# Swaps in an antibody against a DUF2922 protein

The target is a DUF2922 domain-containing protein from Phascolarctobacterium.

Target sequence: MNVEKNLELYFKNEKGKTVTLVVKEPADGLELATVANAQKEIVAANVFTTSGGDLKEAAGASYVTKDVEPLA

Starting antibody Fv, numbered sequentially along each chain: VH: QVQLQQPGAELVRPGASVKLSCKASGYTDTRAYINWFKQRPDQGLEWIGRINPFSGDTHYNQKFKDKAILTVDRSSSTAYMQLSSLTSEDSAVYYCTRAPIEYTPENDNIYWGQGTSVTVSS VL: DVVMTQTPLSLPVSLGDQASISCRSSQTLDDDDGDTELHWYLQKPGQSPKLLIYKVSNRASGVPDRFSGSGSGTDFTLKISRVEAEDLGVYFCSQDDYDSVTFGGGTKLEIK

This is the structural model for those sequences.
Amino acid sequence: MNVEKNLELYFKNEKGKTVTLVVKEPADGLELATVANAQKEIVAANVFTTSGGDLKEAAGASYVTKDVEPLA
Amino acid sequence: QVQLQQPGAELVRPGASVKLSCKASGYTDTRAYINWFKQRPDQGLEWIGRINPFSGDTHYNQKFKDKAILTVDRSSSTAYMQLSSLTSEDSAVYYCTRAPIEYTPENDNIYWGQGTSVTVSS
Amino acid sequence: DVVMTQTPLSLPVSLGDQASISCRSSQTLDDDDGDTELHWYLQKPGQSPKLLIYKVSNRASGVPDRFSGSGSGTDFTLKISRVEAEDLGVYFCSQDDYDSVTFGGGTKLEIK
């Protein structure tokens, strides 16, 4: 059994489309405010461009756990 | 199982301000907006604005930018809308909603509060 | 702002009839990706609105298959293939272009 834990960061771009950035092997127990502030810094830094333009808004975040169980 | 709780009625005097609350329960997903709408007795719906409770960021209908202020208190899962300089034109039912940031087959629900009836009278 | 125009304003029907409601926008709602934020709501008397159709043609959870949405560009239609008593109320279309949300004026579906 292999468990993979990621932190998905959601943004809206200039056309209002959702863009997801994935952080692999995130620190456990990150608080909402800490993640929200980090995403605001990413937007402010303006270092990402997408097909719908630059990132405009920090839109949410989720821990995503994937449990992979090989059949053999 | 998301519920949005709004007070049923507010009676206010012209020129005053009122702060309407919208308390979420059963709320577990940060990928949503809280929107506010105005509906007058003629049944028209107007969008006032939205706030992202995750970030605190707001978007306002230009018509309401000098009338409404949207805020959230994450610790109580409550969104607020303050309406200022009230006139009879502000008498309406005000709804808060929780809508997904992105509609998908897995996340296609919009939750509506029951509305707060604001009456502005001298 | 995008202006949404609904017709008719009142739609009297007999139970079992087909009903058709039109929504026209002042500018195209299609984006570069073909993603169209055009939605339909039903507001029954004394209730808050409920989502029926999102993104033109997708039925929201729990909405019967007698409801269907179609359209593109500036012209959109909601159809009810066989009207039931629980379908009576006021129908609204809306658009969301990220900067604003606007609604049609509503269509009252009522018994003739």

Every structure and every effect on binding here is computed rather than measured.

1. We begin with two heavy swaps: T to V at position 30 and Y to F at position 33. The threonine hydrogen-bonds to the backbone of target A61, the tyrosine to target E57. Predicted affinity stands about level with that of the starting design, which remains our template, the best design so far. Both bonds vanish, but the ring still lies against target E57 and heavy H59 gains a bond to it, perhaps compensating.

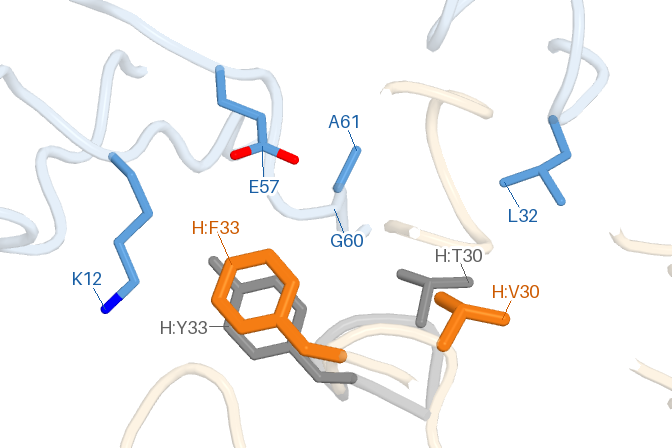
Heavy positions 30 (T to V) and 33 (Y to F) near target E57 and A61, with old side chains gray, new ones orange and target residues blue. Only one of the repeated predictions is pictured each time, with dashes for its possible hydrogen bonds; the text follows the consensus of the predictions, so the two can differ.

2. Next come N to E at heavy position 52, D to E at light 31 and D to N at light 35. The asparagine hydrogen-bonds to target E57 and the A58 backbone, and both aspartates form salt bridges with target K17. The combination is predicted to be unfavorable for binding. No reliable pose emerges, though an acid beside target E57 would plausibly be repelled.

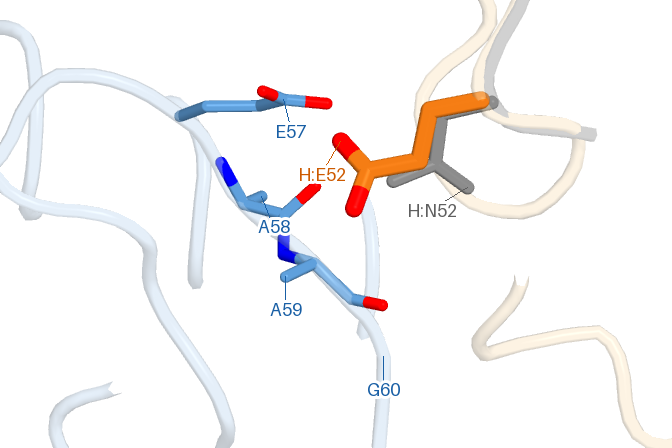
N to E at heavy position 52, overlaid on the earlier pose near target E57 and A58.

3. The heavy chain takes R to S at position 31, N to D at 52 and F to Y at 54. The arginine touches target Y10, the asparagine bonds to target E57, and the phenylalanine nestles between a target helix (L32, V35, A36, Q39) and strand (A58 to A61). So here's the deal: this variant is expected to bind worse. Its placement is uncertain, but both the added acid and a hydroxyl in a largely nonpolar groove are suspects.

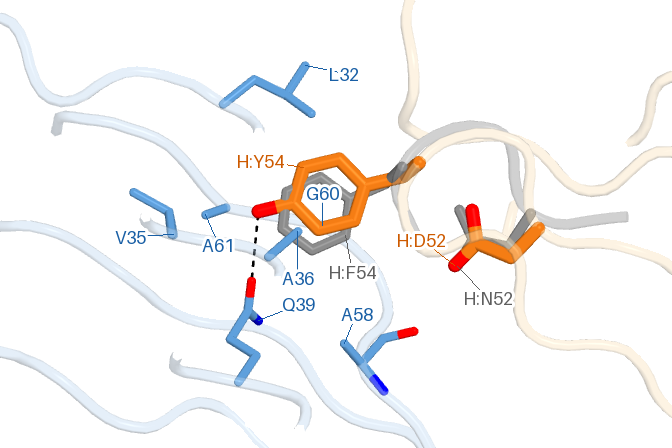
Heavy positions 52 (N to D) and 54 (F to Y), with target L32, A36 and A58.

4. Now we pair F to Y at heavy position 54, in that groove, with D to R at heavy 57, where the aspartate faces the like charge of target E57. The modelled hold on the target loosens. There is no dependable pose, but since arginine should relieve the repulsion, suspicion falls again on tyrosine.

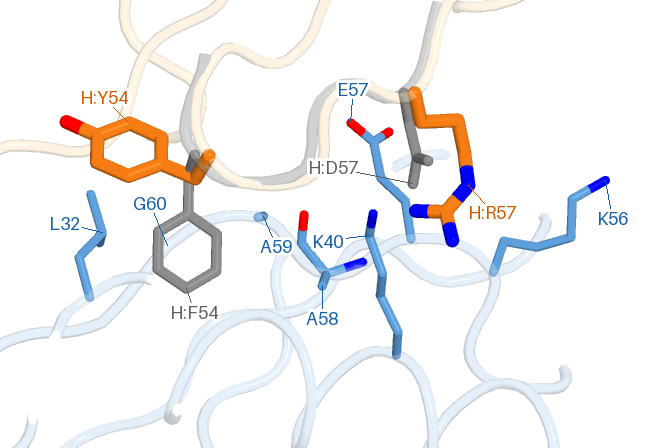
Heavy positions 54 (F to Y) and 57 (D to R), overlaid on the earlier pose near target L32 and E57.

5. In the same heavy loop, we try S to V at position 55, whose backbone bonds to target K40, and D to F at 57, beside target E57. The short version: likely far better binding, and a new template. Valine contacts target A36, K40 and A58, while the ring lies against target K56 and E57. Trading charge repulsion for nonpolar packing probably helps, though the swaps aren't tested separately.

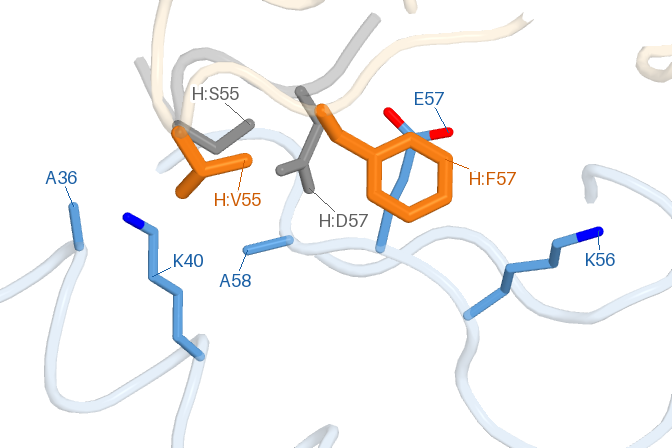
Heavy positions 55 (S to V) and 57 (D to F), with target K40, K56 and E57.

6. This trial combines R to T at heavy position 31, V back to S at heavy 55 and T to I at light 36. The arginine touches target Y10 and the A59 backbone, the valine has the contacts just described, and light T36 has no lasting ones. Predicted affinity rises above the template's, so all three carry forward. Heavy T31 still touches target Y10, heavy S55 hydrogen-bonds to target K40 and the A58 backbone, and light I36 stays out of contact. Those bonds may contribute, and valine appears dispensable.

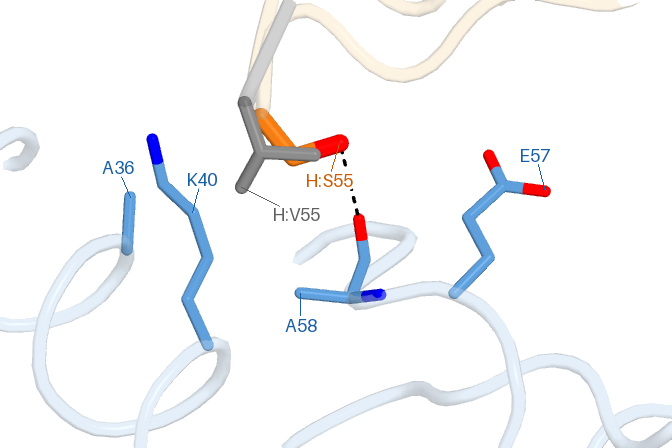
V to S at heavy position 55, with target K40 and A58.

7. Three heavy swaps follow: T to I at position 30, T to S at 31 and S to P at 55. The threonines touch target L32 and Y10 respectively, and the serine bonds to target K40 and A58. The set is computed to be strongly unfavorable for binding. No trustworthy pose results, but proline lacks serine's hydrogen-bond donors and could distort the loop.

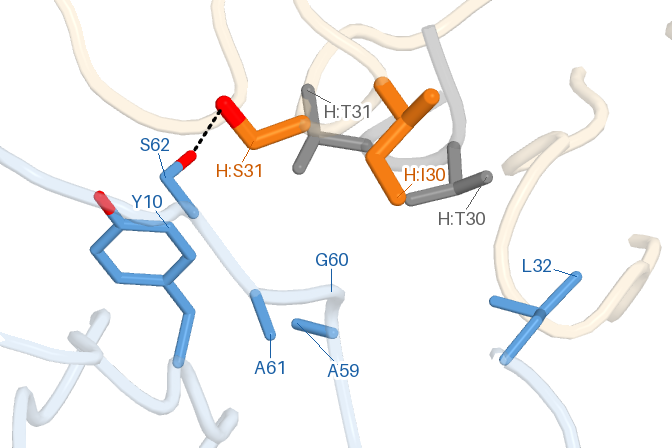
Heavy positions 30 (T to I) and 31 (T to S), with target Y10 and L32.

8. Take F to I at heavy position 54, I to N at heavy 101 and D to E at light 99. The old residues respectively fill the groove, contact target K12 and A59, and pair with target K56. Here's the deal: predicted binding is far worse. With the pose unresolved, losing the ring from the groove is only a plausible cause.

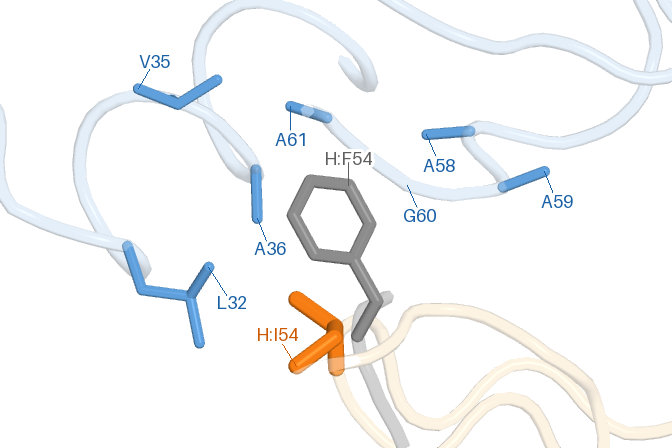
F to I at heavy position 54, overlaid on the earlier pose near target L32, A36 and G60.

9. The light chain gets D to A at position 31, D to T at 35 and D to S at 99. The first aspartate pairs with target K17, the second grazes it, and the third pairs with target K56. The predicted grip loosens. Light T35 hydrogen-bonds to target K17, but that apparently cannot replace the lost salt bridges.

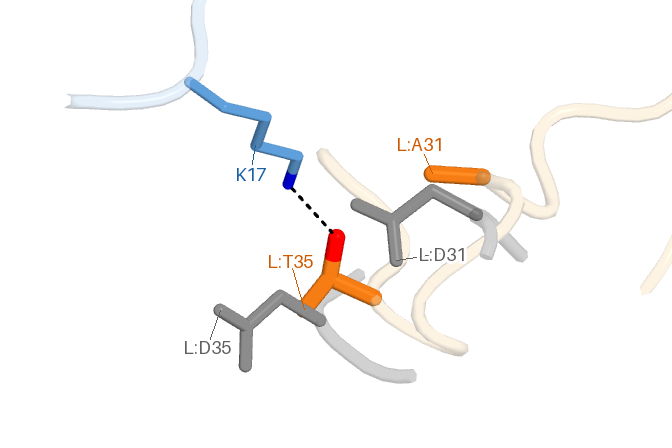
Light positions 31 (D to A) and 35 (D to T), with target K17.

10. Also in the light chain, we try D to E at position 31, D to S at 97 and Y to R at 98. Light D31 pairs with target K17, and light D97 brushes target K15. The tyrosine rests against target K12, K15, G16 and K56 and bonds to target E57. In short: likely far worse binding. The pose is uncertain, but arginine would bring positive charge among lysines.

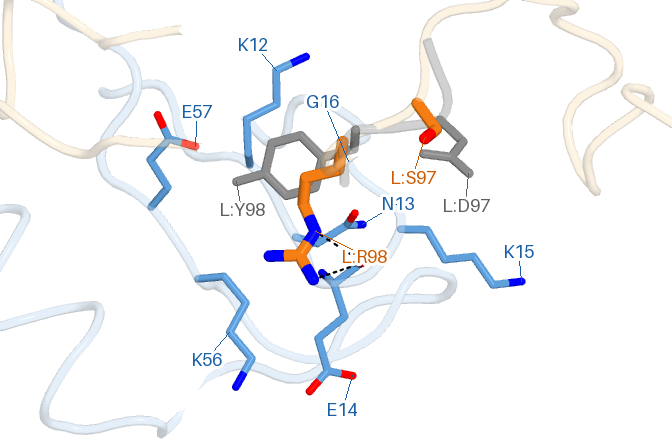
Light positions 97 (D to S) and 98 (Y to R), with target K12, K15 and K56.

11. Next are F to L at heavy position 57, H to A at heavy 59 and Y to K at light 98. The phenylalanine covers target K56 and E57, the histidine skims them, and the tyrosine sits among the target's lysines. Predicted affinity falls far below the template's. No pose is convincing, although a positive charge replacing the tyrosine again looks suspect.

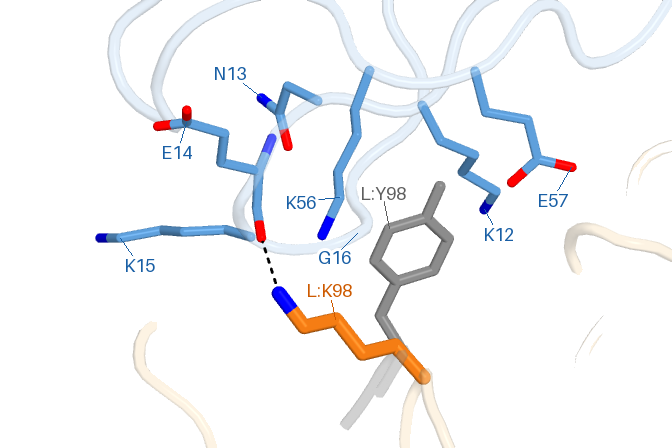
Y to K at light position 98, with target K12, K15 and K56.

12. The heavy chain takes T to D at position 31, beside target Y10, and F to I at 54, in the groove. The pair is predicted to be very unfavorable for binding. Aspartate loses target Y10, and isoleucine keeps only target L32. A branched side chain seems unable to span helix and strand as the ring does, though aspartate may share the blame.

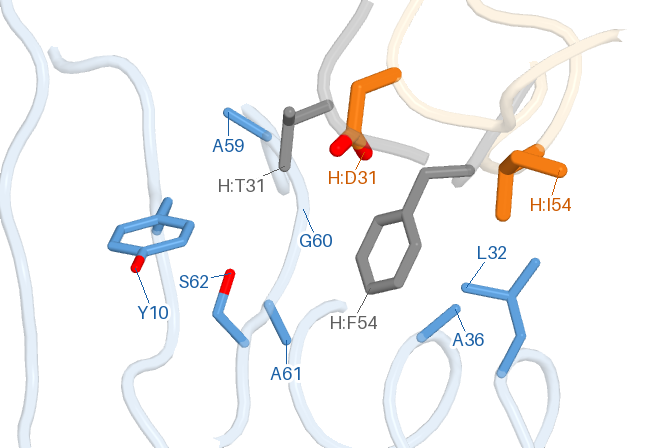
Heavy positions 31 (T to D) and 54 (F to I), with target Y10, L32 and A59.

13. Here is a single swap, D to F at heavy position 29, where the aspartate makes no sustained target contact. The deal this time: it is expected to bind better, and it becomes the template. The ring makes no sustained contact either, and some packing elsewhere is lost, so contacts don't explain the gain. It may act through loop shape.

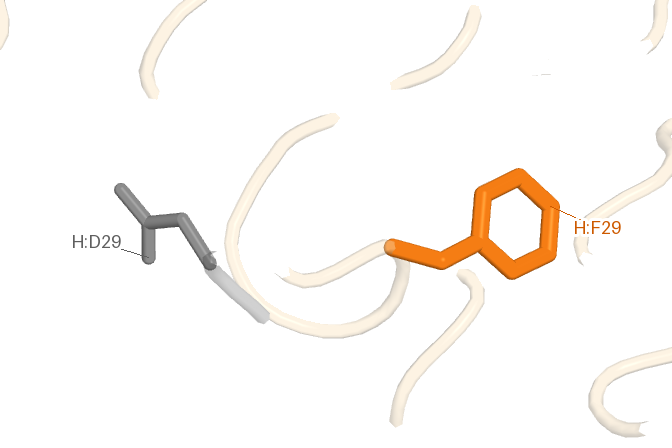
D to F at heavy position 29, with the old binder overlaid on the new pose and no target residue close enough to draw.

14. Now consider I to V at heavy position 101, whose backbone bonds to target K12, and D to Y at light 99, which now only grazes target E14 and K56. The modelled hold is essentially unchanged, so the template stays. Valine keeps the backbone bond. Tyrosine lies against target E14 and K56 and bonds to the E14 backbone, without evident net benefit.

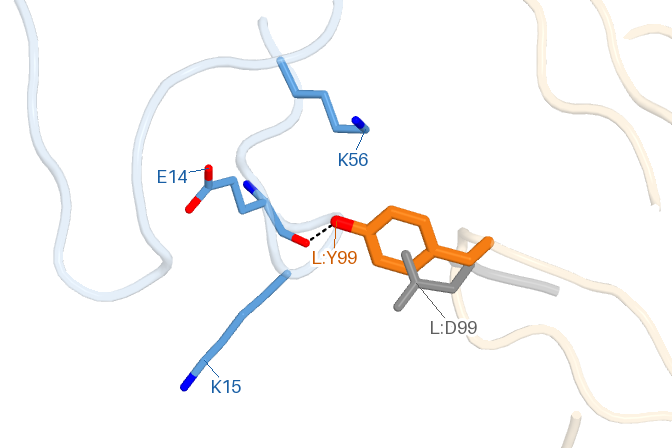
D to Y at light position 99, with target E14, K15 and K56.

15. D to Y at light position 99 returns, with D to N at heavy 108 and V to A at light 56, two sites without stable target contacts. The short version: likely no change, and we keep the template. Tyrosine repeats its contacts, but light Y98 again loses target K15, which may offset them.

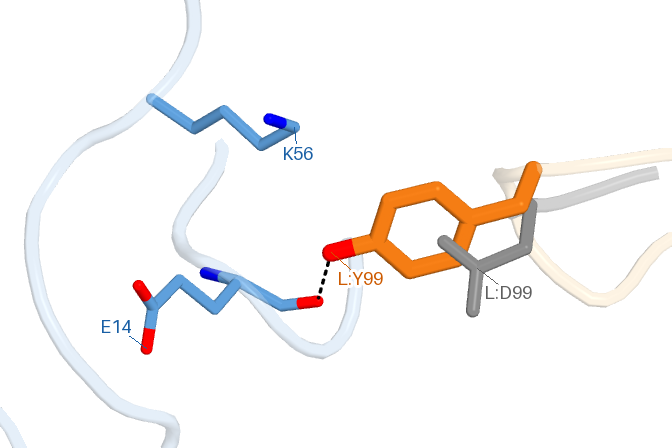
D to Y at light position 99, with target E14 and K56.

16. We combine F to L at heavy position 57, E to Y at heavy 102 and D to Y at light 35. The ring covers target K56 and E57, the glutamate bonds to target K12 and T18, and the aspartate pairs with target K17. Computed affinity stands far below the template's. Leucine loses target K56, heavy Y102 touches target Y10 instead of the old partners, and light Y35 disengages. Lost salt bridges and reduced packing could both matter.

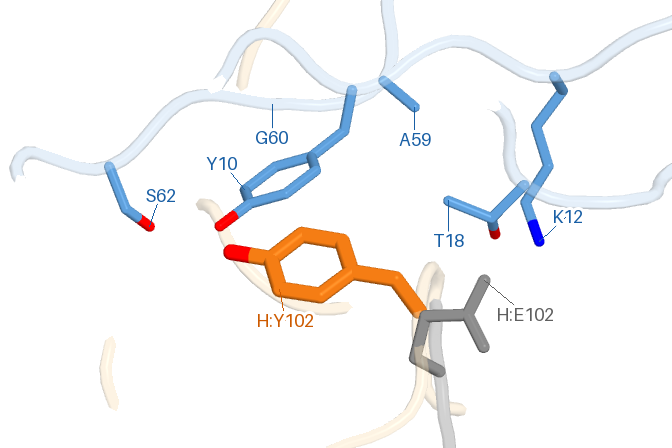
E to Y at heavy position 102, with target Y10, K12 and T18.

17. This trial makes F to I at heavy position 57, over target K56 and E57, and D to E at light 31, a partner of target K17. The pair is predicted to be strongly unfavorable for binding. Isoleucine keeps only target E57, and the new glutamate loses the salt bridge, suggesting that length matters as well as charge.

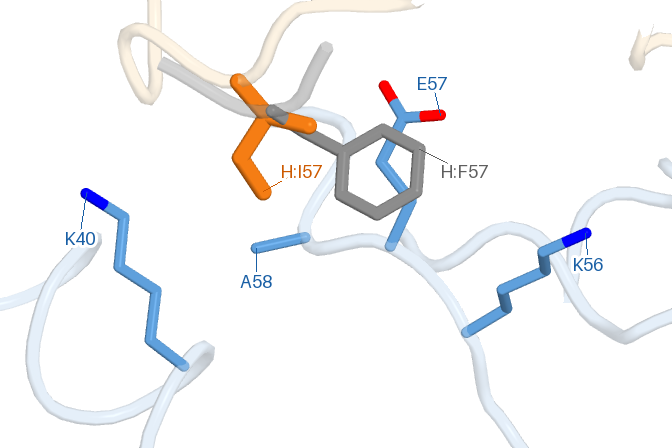
F to I at heavy position 57, with target K56 and E57.

The best design comes from trial 13 and is predicted to bind far better than the start. It carries D to F at heavy positions 29 and 57, R to T at heavy 31 and T to I at light 36.

Final sequence: VH: QVQLQQPGAELVRPGASVKLSCKASGYTFTTAYINWFKQRPDQGLEWIGRINPFSGFTHYNQKFKDKAILTVDRSSSTAYMQLSSLTSEDSAVYYCTRAPIEYTPENDNIYWGQGTSVTVSS VL: DVVMTQTPLSLPVSLGDQASISCRSSQTLDDDDGDIELHWYLQKPGQSPKLLIYKVSNRASGVPDRFSGSGSGTDFTLKISRVEAEDLGVYFCSQDDYDSVTFGGGTKLEIK

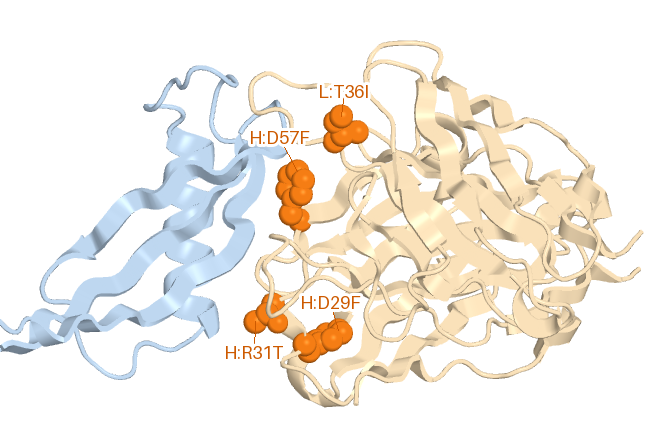
The final complex, with the target pale blue, the binder pale orange and side chains that differ from the start as orange spheres.

So what does this target want? The predictions favor aromatic rings at three sites: heavy F54 between helix and strand, heavy F57 over target K56 and E57, and light Y98 among the target's lysines. They favor hydrogen bonding from heavy N52 and S55, aspartates at light 31 and 35 facing target K17, and glutamate at heavy 102 facing target K12. Heavy F29 also helps, without direct contact.

They disfavor designs with acids near target E57, positive charge at light 98, proline at heavy 55, tyrosine at heavy 54, or branched side chains replacing the rings at heavy 54 and 57. Most of those swaps come in groups, so each individual preference remains an inference.